# Reading an antibody interface on NFATC1

A histidine, whose ring can both pack against other side chains and form hydrogen bonds, sits among the strands and loops of this target site. The target is bovine nuclear factor of activated T-cells, cytoplasmic 1 (NFATC1), and the binder is an antibody Fv. All structures and outcomes here come from computation, not measurement.

Target sequence: PSLPALDWQLPSHSGPYELRIEVQPKSHHRAHYETEGSRGAVKASAGGHPSVQLHGYVESEPLTLQLFIGTADDRLLRPHAFYQVHRITGKTVSTASHEAVVCSTKVLEIPLLPENNMRATIDCAGILKLRNSDIELRKGETDIGRKNTRVRLVFRVHIPQPNGRTLSLQVASNPIECSQRSA

Starting Fv: VH: QVQLQESGPGLVKPSETLSLTCTVSGGSISSYYVHWVRQAPGKGLEWLGVIYYSGSTDYNTPFTSRLTISVDTSKNQFSLKLSSVTAADTAVYYCARGYRTDWSGYFDYWGQGTLVTVSS VL: EIVLTQSPDFQSVTPKEKVTITCRASQSIGSSIHWYQQKPDQSPKLLIKYASQSFSGIPSRFSGSGSGTDFTLTINSLEAEDAATYYCHQSSSLPYTFGQGTKLEIK

Here is the predicted structure of the unmutated complex.
């Protein structure tokens, strides 16, 4: 139980290591309720899908990249109260992943492989809109979900160190507007 | 020492559901992922899918509508169900181990395999 | 889907000879390729992981090489017990795939 809480602020760079989003997501992604059909995976702003790379890691062991949906408009980055990551599967998805739950927040776990230069293509992630009845508000939050429609993709990696400690890095994407938008 | 053993009926009628169990002994199933691989008589190996410790699955494309892989952690068992079978599904079915913590893509331990024949 | 093509499909070899089996991927897979040996009526057995890393307990006569799209399994001095079918397997992207196999027989 030594890993940082999801609302803990973490750097994207520490020592030789940097976690970087190499390809940013599009600025819009229409999220879906669980009872609707999936809207597919988040797309990249330049086409394709977002990608994330851990720089400076020279070991041979794979690591796990975590992904969750975070706030875009709050002063502090934290898990979004109204949106969760949704795992996408099917023939158009080539990246392995699995879901986990950390303190009521869905997290996708995605491999960072040394043979892929610690770079992952994020073709396995969609965004689910929670219904008001399914929302667990944290202490101090207000229930203004219909106005709180901007999110960020938040990526974390935890790097074991020789001394038994763990070094944790975090990077957040450009904001993504998840509401249906008219011109 | 970890061992995997497949079990299930050796004969299944066309259009019915093939159902197999992979039993793990000598270790905790929370330590690794289980893959299913099959081999038709005289043919090569075909990856069917994987189940992760979280219960999430990935299936090979031809099987996404017919294949279900599941886990019962209380019994140290993984299950495979393949519906609407035909003679083309006759094969030796293997379960195989991948490690949970390192995303290793190789399969270091395999079960002995079990032949399933689809015939009237 | 990544297609792995092995060569040759079949080879009859004399003991103590050097045997080379190739595996070509339809797109780059880095080093995410693994080699298995399957003897008749047995389960596959892992020989080489990640292109060139020998698995524990595997005789030193087995070695692997390559990166990207072209990979090779080498048996430097073939032994009679090496008669088997050999498969390459990629784990770079889903779905995972195997080569069609290379059968070695002893002359």

The prefixes H: and L: mark the binder's heavy and light chains, each numbered sequentially, and unprefixed residues belong to the target. Each mutant is compared with the parent sequence, the best design up to that point.

## CDR-H2, CDR-H3 and CDR-L3

The starting Fv has no reliable modelled position on the target, so H:T101 in CDR-H3 and L:S91 in CDR-L3 have no assignable contacts. Would the H:T101Y + L:S91W mutant outcompete the parent sequence?

Result: Plausibly not; the two look equally poor in prediction. The added aromatic rings still give no dependable placement, and neither mutation is kept.

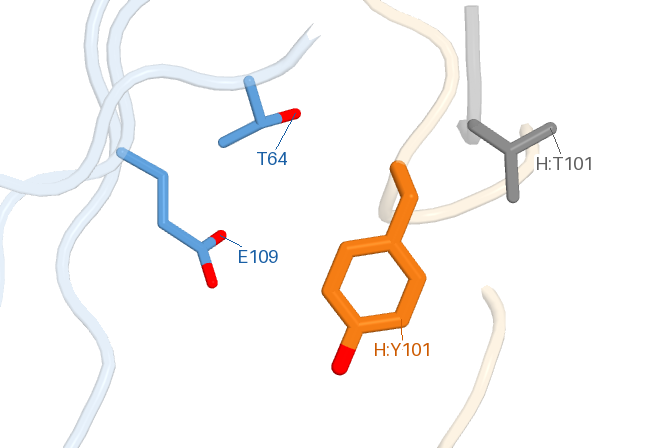
H:T101Y is shown with T64 and E109, with the old side chain gray, the new one orange and target residues blue. Dashes in these pictures mark polar contacts in a single prediction; the text goes by what most predictions agree on, which may be fewer bonds.

H:S56 in CDR-H2 likewise has no assignable partner. Would H:S56D + H:T101Y strengthen the binder's grip?

Result: Yes, predicted binding strengthens, and both mutations enter the parent sequence. H:D56 lies against R87 and H98 and hydrogen-bonds to the E99 backbone, while H:Y101 only grazes P62. A carboxylate should suit the positive R87, although this pair does not separate the two contributions.

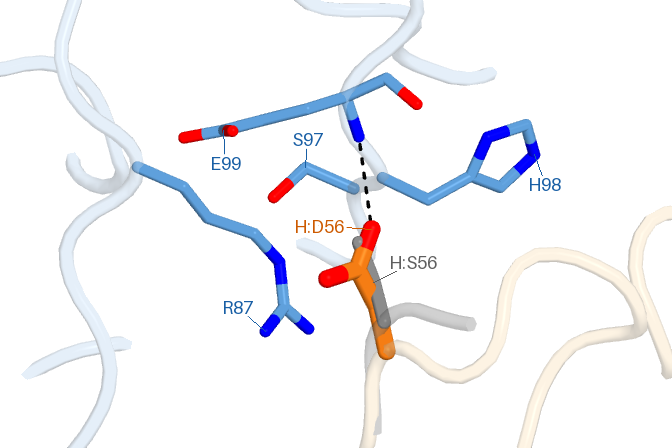
H:S56D is shown with target residues R87, S97, H98 and E99.

H:D56 now meets R87, H98 and E99, while H:D102 in CDR-H3 brushes P62 and L113. What verdict would you give H:D56S + H:D102S?

Result: Unfavourable; predicted binding goes down, and both aspartates stay. The Fv can no longer be placed reliably. Losing the better-connected H:D56 is the likelier cause, but H:D102 may matter too.

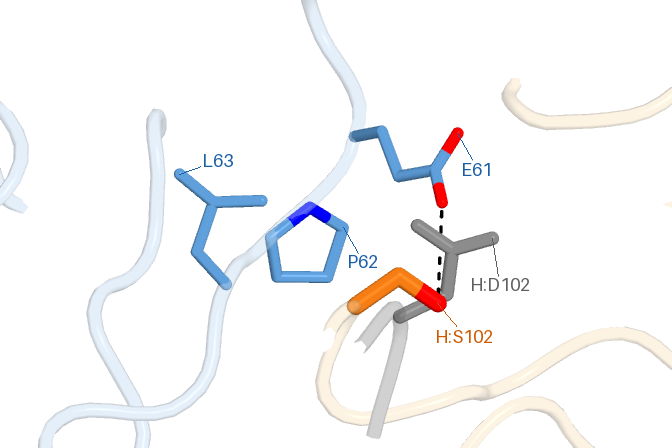
H:D102S is shown with target residues E61, P62 and L63, the old binder overlaid on the new pose.

In CDR-L3, L:S91 has no consistent partner and L:Y96 just reaches A96. Verdict on L:S91Y + L:Y96W?

Result: Strongly beneficial in prediction, and both are carried forward. L:Y91 rests against L113 and E115 and hydrogen-bonds to E115, while L:W96 still only skims A96. Tyrosine plausibly fits by offering a ring to the leucine and a hydroxyl to the glutamate, though the gain belongs to the pair.

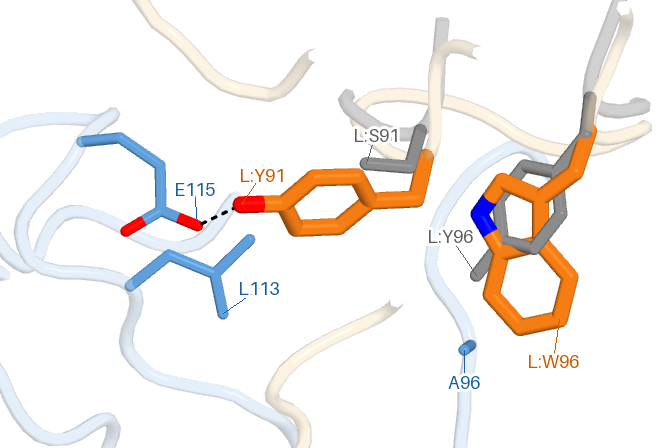
L:S91Y + L:Y96W is shown with target residues A96, L113 and E115.

## Around the target's N116

H:G105 in CDR-H3 makes no lasting contact. L:S32 in CDR-L1 lightly touches L113, E115 and N116, and L:S92 in CDR-L3 grazes S94 and N116. Would H:G105A + L:S32N + L:S92Y outcompete the parent sequence?

Result: No, it is predicted to lose and is set aside. L:N32 hydrogen-bonds to N116, L:Y92 leans on the same residue, and H:A105 finds no steady partner. These reasonable-looking contacts do not explain the decline.

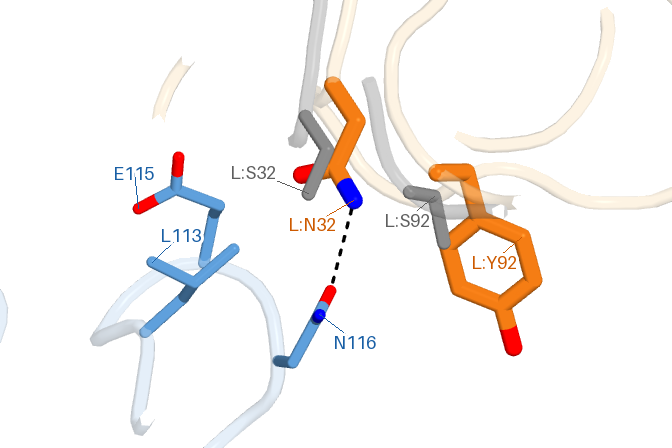
L:S32N + L:S92Y is shown with target residues L113, E115 and N116.

## The R87 and E115 patches

In the parent sequence, H:D56 packs against R87 and H98, forms a salt bridge with R87 and hydrogen-bonds to the E99 backbone. L:Y91 engages L113 and E115. Would H:D56S + L:Y91S strengthen the grip?

Result: No, the predicted grip weakens greatly, and the mutant is dropped. No trustworthy pose remains. Serine offers neither charge nor a ring, so both patches probably lose support together.

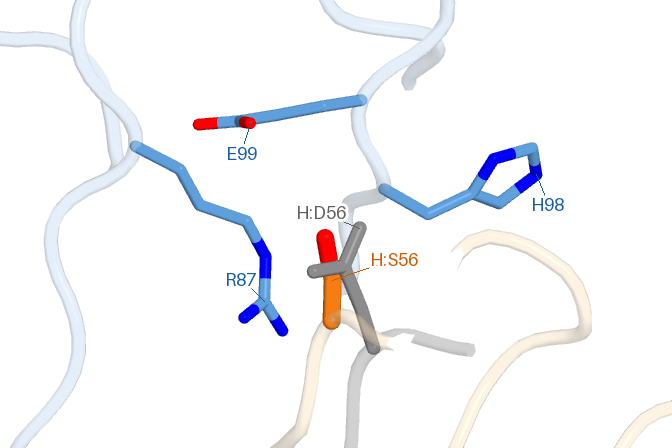
H:D56S is shown with target residues R87, H98 and E99.

H:D56Y changes only the aspartate facing R87, H98 and E99. What verdict would you give it?

Result: Unfavourable; predicted binding falls sharply, and H:D56 stays. This single mutation is enough to make the placement uncertain. Tyrosine could in principle stack with arginine or histidine, so the loss suggests a need for negative charge, a compact side chain, or both.

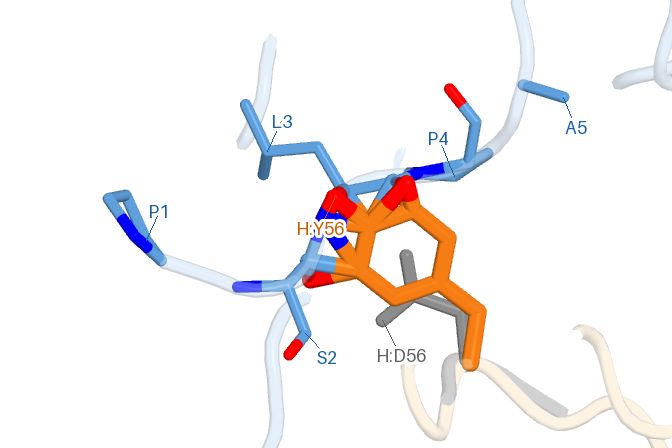
H:D56Y is shown with target residues P1 through A5, the old binder overlaid on the new pose.

In CDR-H3, H:Y101 skims T64 and E109, and H:S104 grazes P62. L:S92 lightly meets S94 and N116. Verdict on H:Y101S + H:S104R + L:S92Y?

Result: Neutral in prediction, so the parent sequence stands. H:R104 forms a salt bridge with E115, lies along P62 and hydrogen-bonds to the S60 backbone. L:Y92 packs against N116, and H:S101 brushes P62. Elsewhere, H:R100 gains a salt bridge with E109 and L:S93 settles against S94, but H98 loses its hydrogen bond with H:Y33 and its packing with H:D56. The gains and losses may cancel.

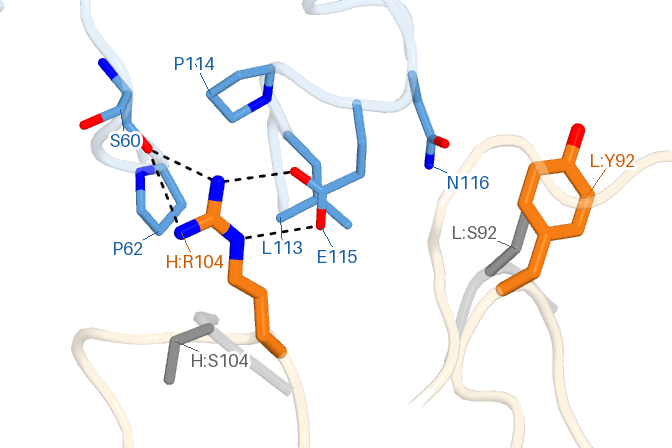
H:S104R + L:S92Y is shown with target residues S60, P62 and L113 through N116.

H:D56 holds R87, H98 and E99, L:Y91 meets L113 and E115, and L:W96 just reaches A96. Would H:D56S + L:Y91S + L:W96R outcompete the parent sequence?

Result: No, it is predicted to lose heavily and is discarded. It has no dependable pose. The two serines already produce a large loss without the arginine, so this says little about L:W96R itself.

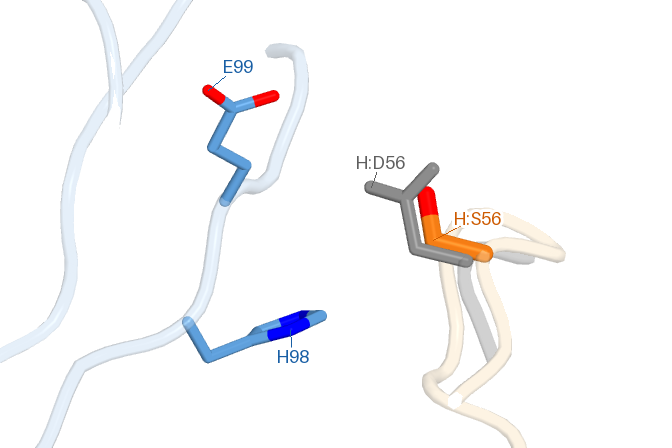
H:D56S is shown with target residues H98 and E99, the old binder overlaid on the new pose.

H:Y99 in CDR-H3 has no steady partner, while H:S104 grazes P62 and L:S92 brushes S94 and N116. Would H:Y99G + H:S104R + L:S92Y strengthen the grip?

Result: Yes, modelled binding strengthens, and all three join the parent sequence. H:R104 again bridges to E115 and reaches P62 and the S60 backbone, L:Y92 rests on N116, and L:S93 meets S94. This time the H98 contacts survive. H:G99 makes no consistent contact but may let the loop accommodate the arginine. However, the earlier H:R104 mutant also carries H:Y101S, so glycine's role is not isolated.

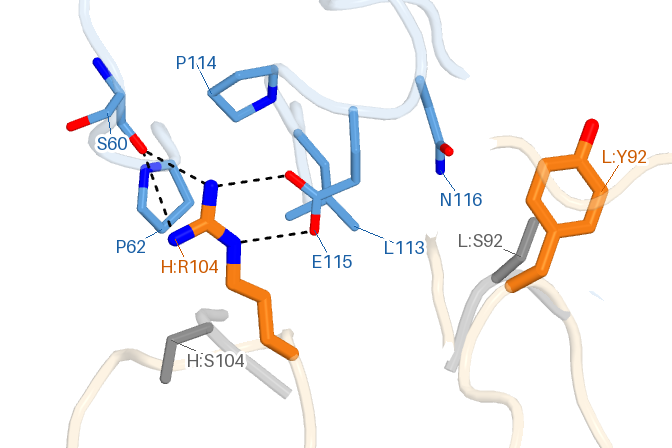
H:S104R + L:S92Y is shown with target residues including S60, P62, E115 and N116.

## CDR-L1, CDR-L2 and CDR-H3

L:S32 now hydrogen-bonds to N116, while neither H:Y101 nor L:Q53 in CDR-L2 steadily touches the target. What verdict would you give H:Y101S + L:S32N + L:Q53K?

Result: Neutral; predicted binding is flat, and nothing is kept. L:N32 preserves the bond to N116, H:S101 grazes P62, and L:K53 finds no regular partner. H:Y33 gains packing against H98 as L:Y92 loses its packing against N116, possibly an even trade.

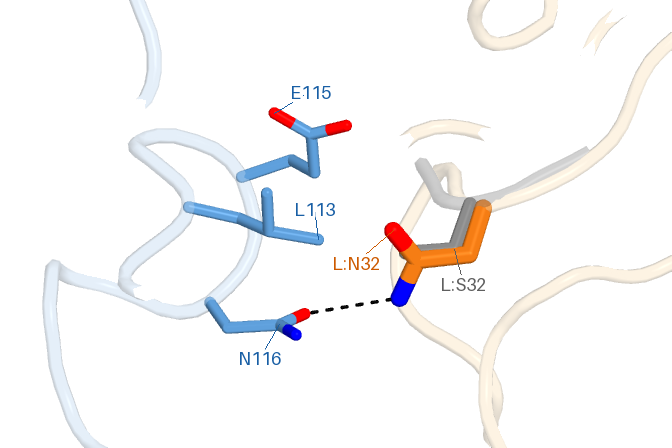
L:S32N is shown with target residues L113, E115 and N116.

Start again from H:Y101 without a steady partner and L:S32 bonded to N116. Verdict on H:Y101S + L:S32N?

Result: Neutral as modelled, leaving the parent sequence unchanged. L:N32 bonds to N116, and H:S101 has no lasting contact. H:R104 gains packing against L113, while L:Y92 again loses its hold on N116. Comparison with the previous mutant suggests that L:Q53K does little here.

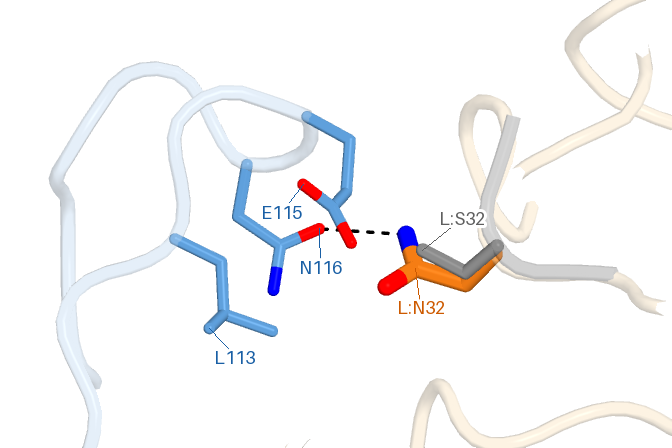
Target residues L113, E115 and N116 are drawn with L:S32N.

L:S32N alone replaces the serine bonded to N116 with a larger amide. Would this mutant outcompete the parent sequence?

Result: No, it is expected to lose and is not kept. The N116 bond persists, but H:Y33 loses its hydrogen bond to H98, and H:W103 loses both its bond to T64 and its packing against I110. Asparagine may shift how the Fv sits, in a way that depends on CDR-H3, since the penalty is absent alongside H:Y101S.

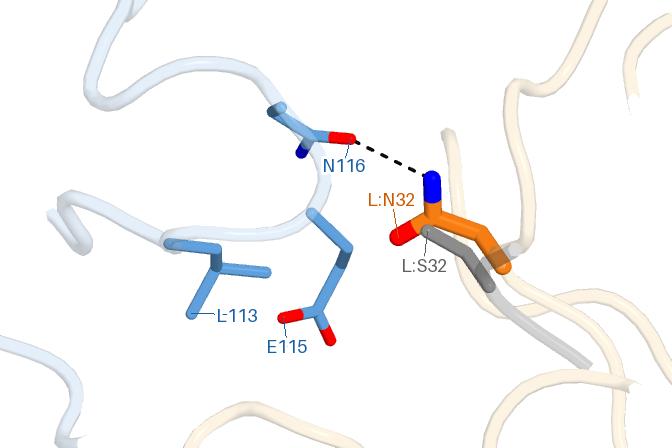
L:S32N appears with the target's L113, E115 and N116.

H:G105 has no consistent target contact, and L:S32 still bonds to N116. Would H:G105A + L:S32N strengthen the grip?

Result: Yes, predicted binding strengthens, and both are carried forward. L:N32 bonds to N116 and the heavy-chain contacts survive, though L:S93 no longer packs against S94. Since L:S32N alone does worse, H:G105A makes the difference here. Alanine has no steady partner, so it may act by restricting the loop's shape. Context matters, as the earlier losing mutant with this pair lacks only H:Y99G + H:S104R.

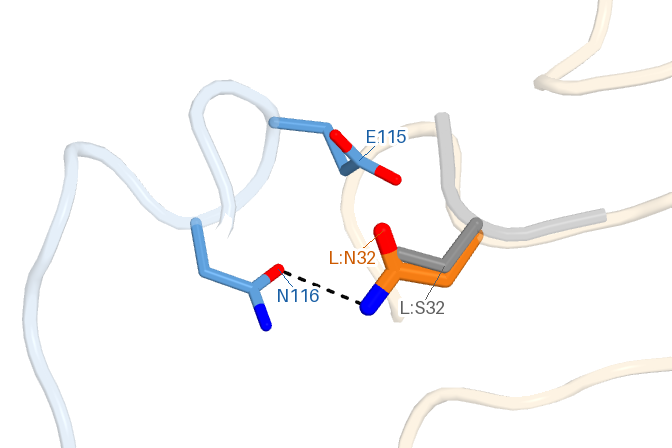
L:S32N is shown with target residues E115 and N116.

None of H:G99, H:Y101 and L:Q53 keeps a regular contact with the target. What verdict would you give H:G99Y + H:Y101S + L:Q53K?

Result: Unfavourable; predicted binding drops steeply, and the parent sequence stays. The pose becomes unreliable, which direct contacts cannot explain. H:Y101S and L:Q53K appear in an earlier neutral mutant, so suspicion falls on H:G99Y, whose ring may crowd the remodelled loop. That remains an inference, and earlier parent sequences do accommodate H:Y99.

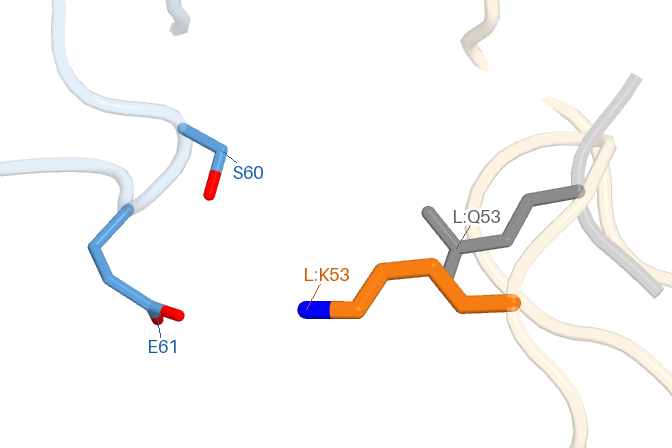
L:Q53K is shown with target residues S60 and E61.

## The whole interface

The best design carries H:S56D + H:Y99G + H:T101Y + H:S104R + H:G105A + L:S32N + L:S91Y + L:S92Y + L:Y96W. It is predicted to bind far better than the start, with a confidently modelled interface.

Final Fv: VH: QVQLQESGPGLVKPSETLSLTCTVSGGSISSYYVHWVRQAPGKGLEWLGVIYYSGDTDYNTPFTSRLTISVDTSKNQFSLKLSSVTAADTAVYYCARGGRYDWRAYFDYWGQGTLVTVSS VL: EIVLTQSPDFQSVTPKEKVTITCRASQSIGSNIHWYQQKPDQSPKLLIKYASQSFSGIPSRFSGSGSGTDFTLTINSLEAEDAATYYCHQYYSLPWTFGQGTKLEIK

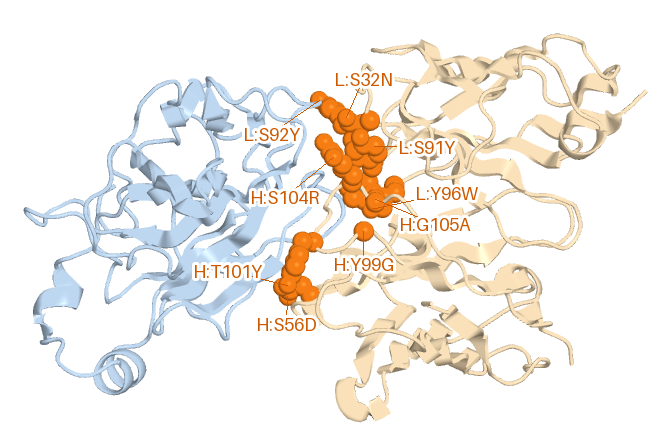
The final complex has the target in pale blue, the binder in pale orange and side chains that differ from the start as orange spheres.

The predictions favor aromatic side chains around the target's H98. H:Y52, H:Y53 and H:W103 pack against it, and H:Y33 hydrogen-bonds to it. H:W103 also bonds to T64 and covers A96, S97 and E109 through P111. These binder residues are never mutated, so their importance is inferred from contacts alone.

Near R87, the predictions favor short acids: H:D56 packs there and bonds to the E99 backbone, while H:D58 supplies the salt bridge in the final design. The target loop from L113 to N116 suits a long cation and hydroxyl-bearing rings, with H:R104 and L:Y91 at E115 and L:Y92 at N116. Nonpolar L:L94 and L:W96 cover A96.

Within CDR-H3, the favored combination includes small residues at H:99 and H:105. The predictions argue against tyrosine at H:56, against reducing H:D56 to serine together with H:D102 or L:Y91, and against introducing L:S32N without supporting changes in CDR-H3.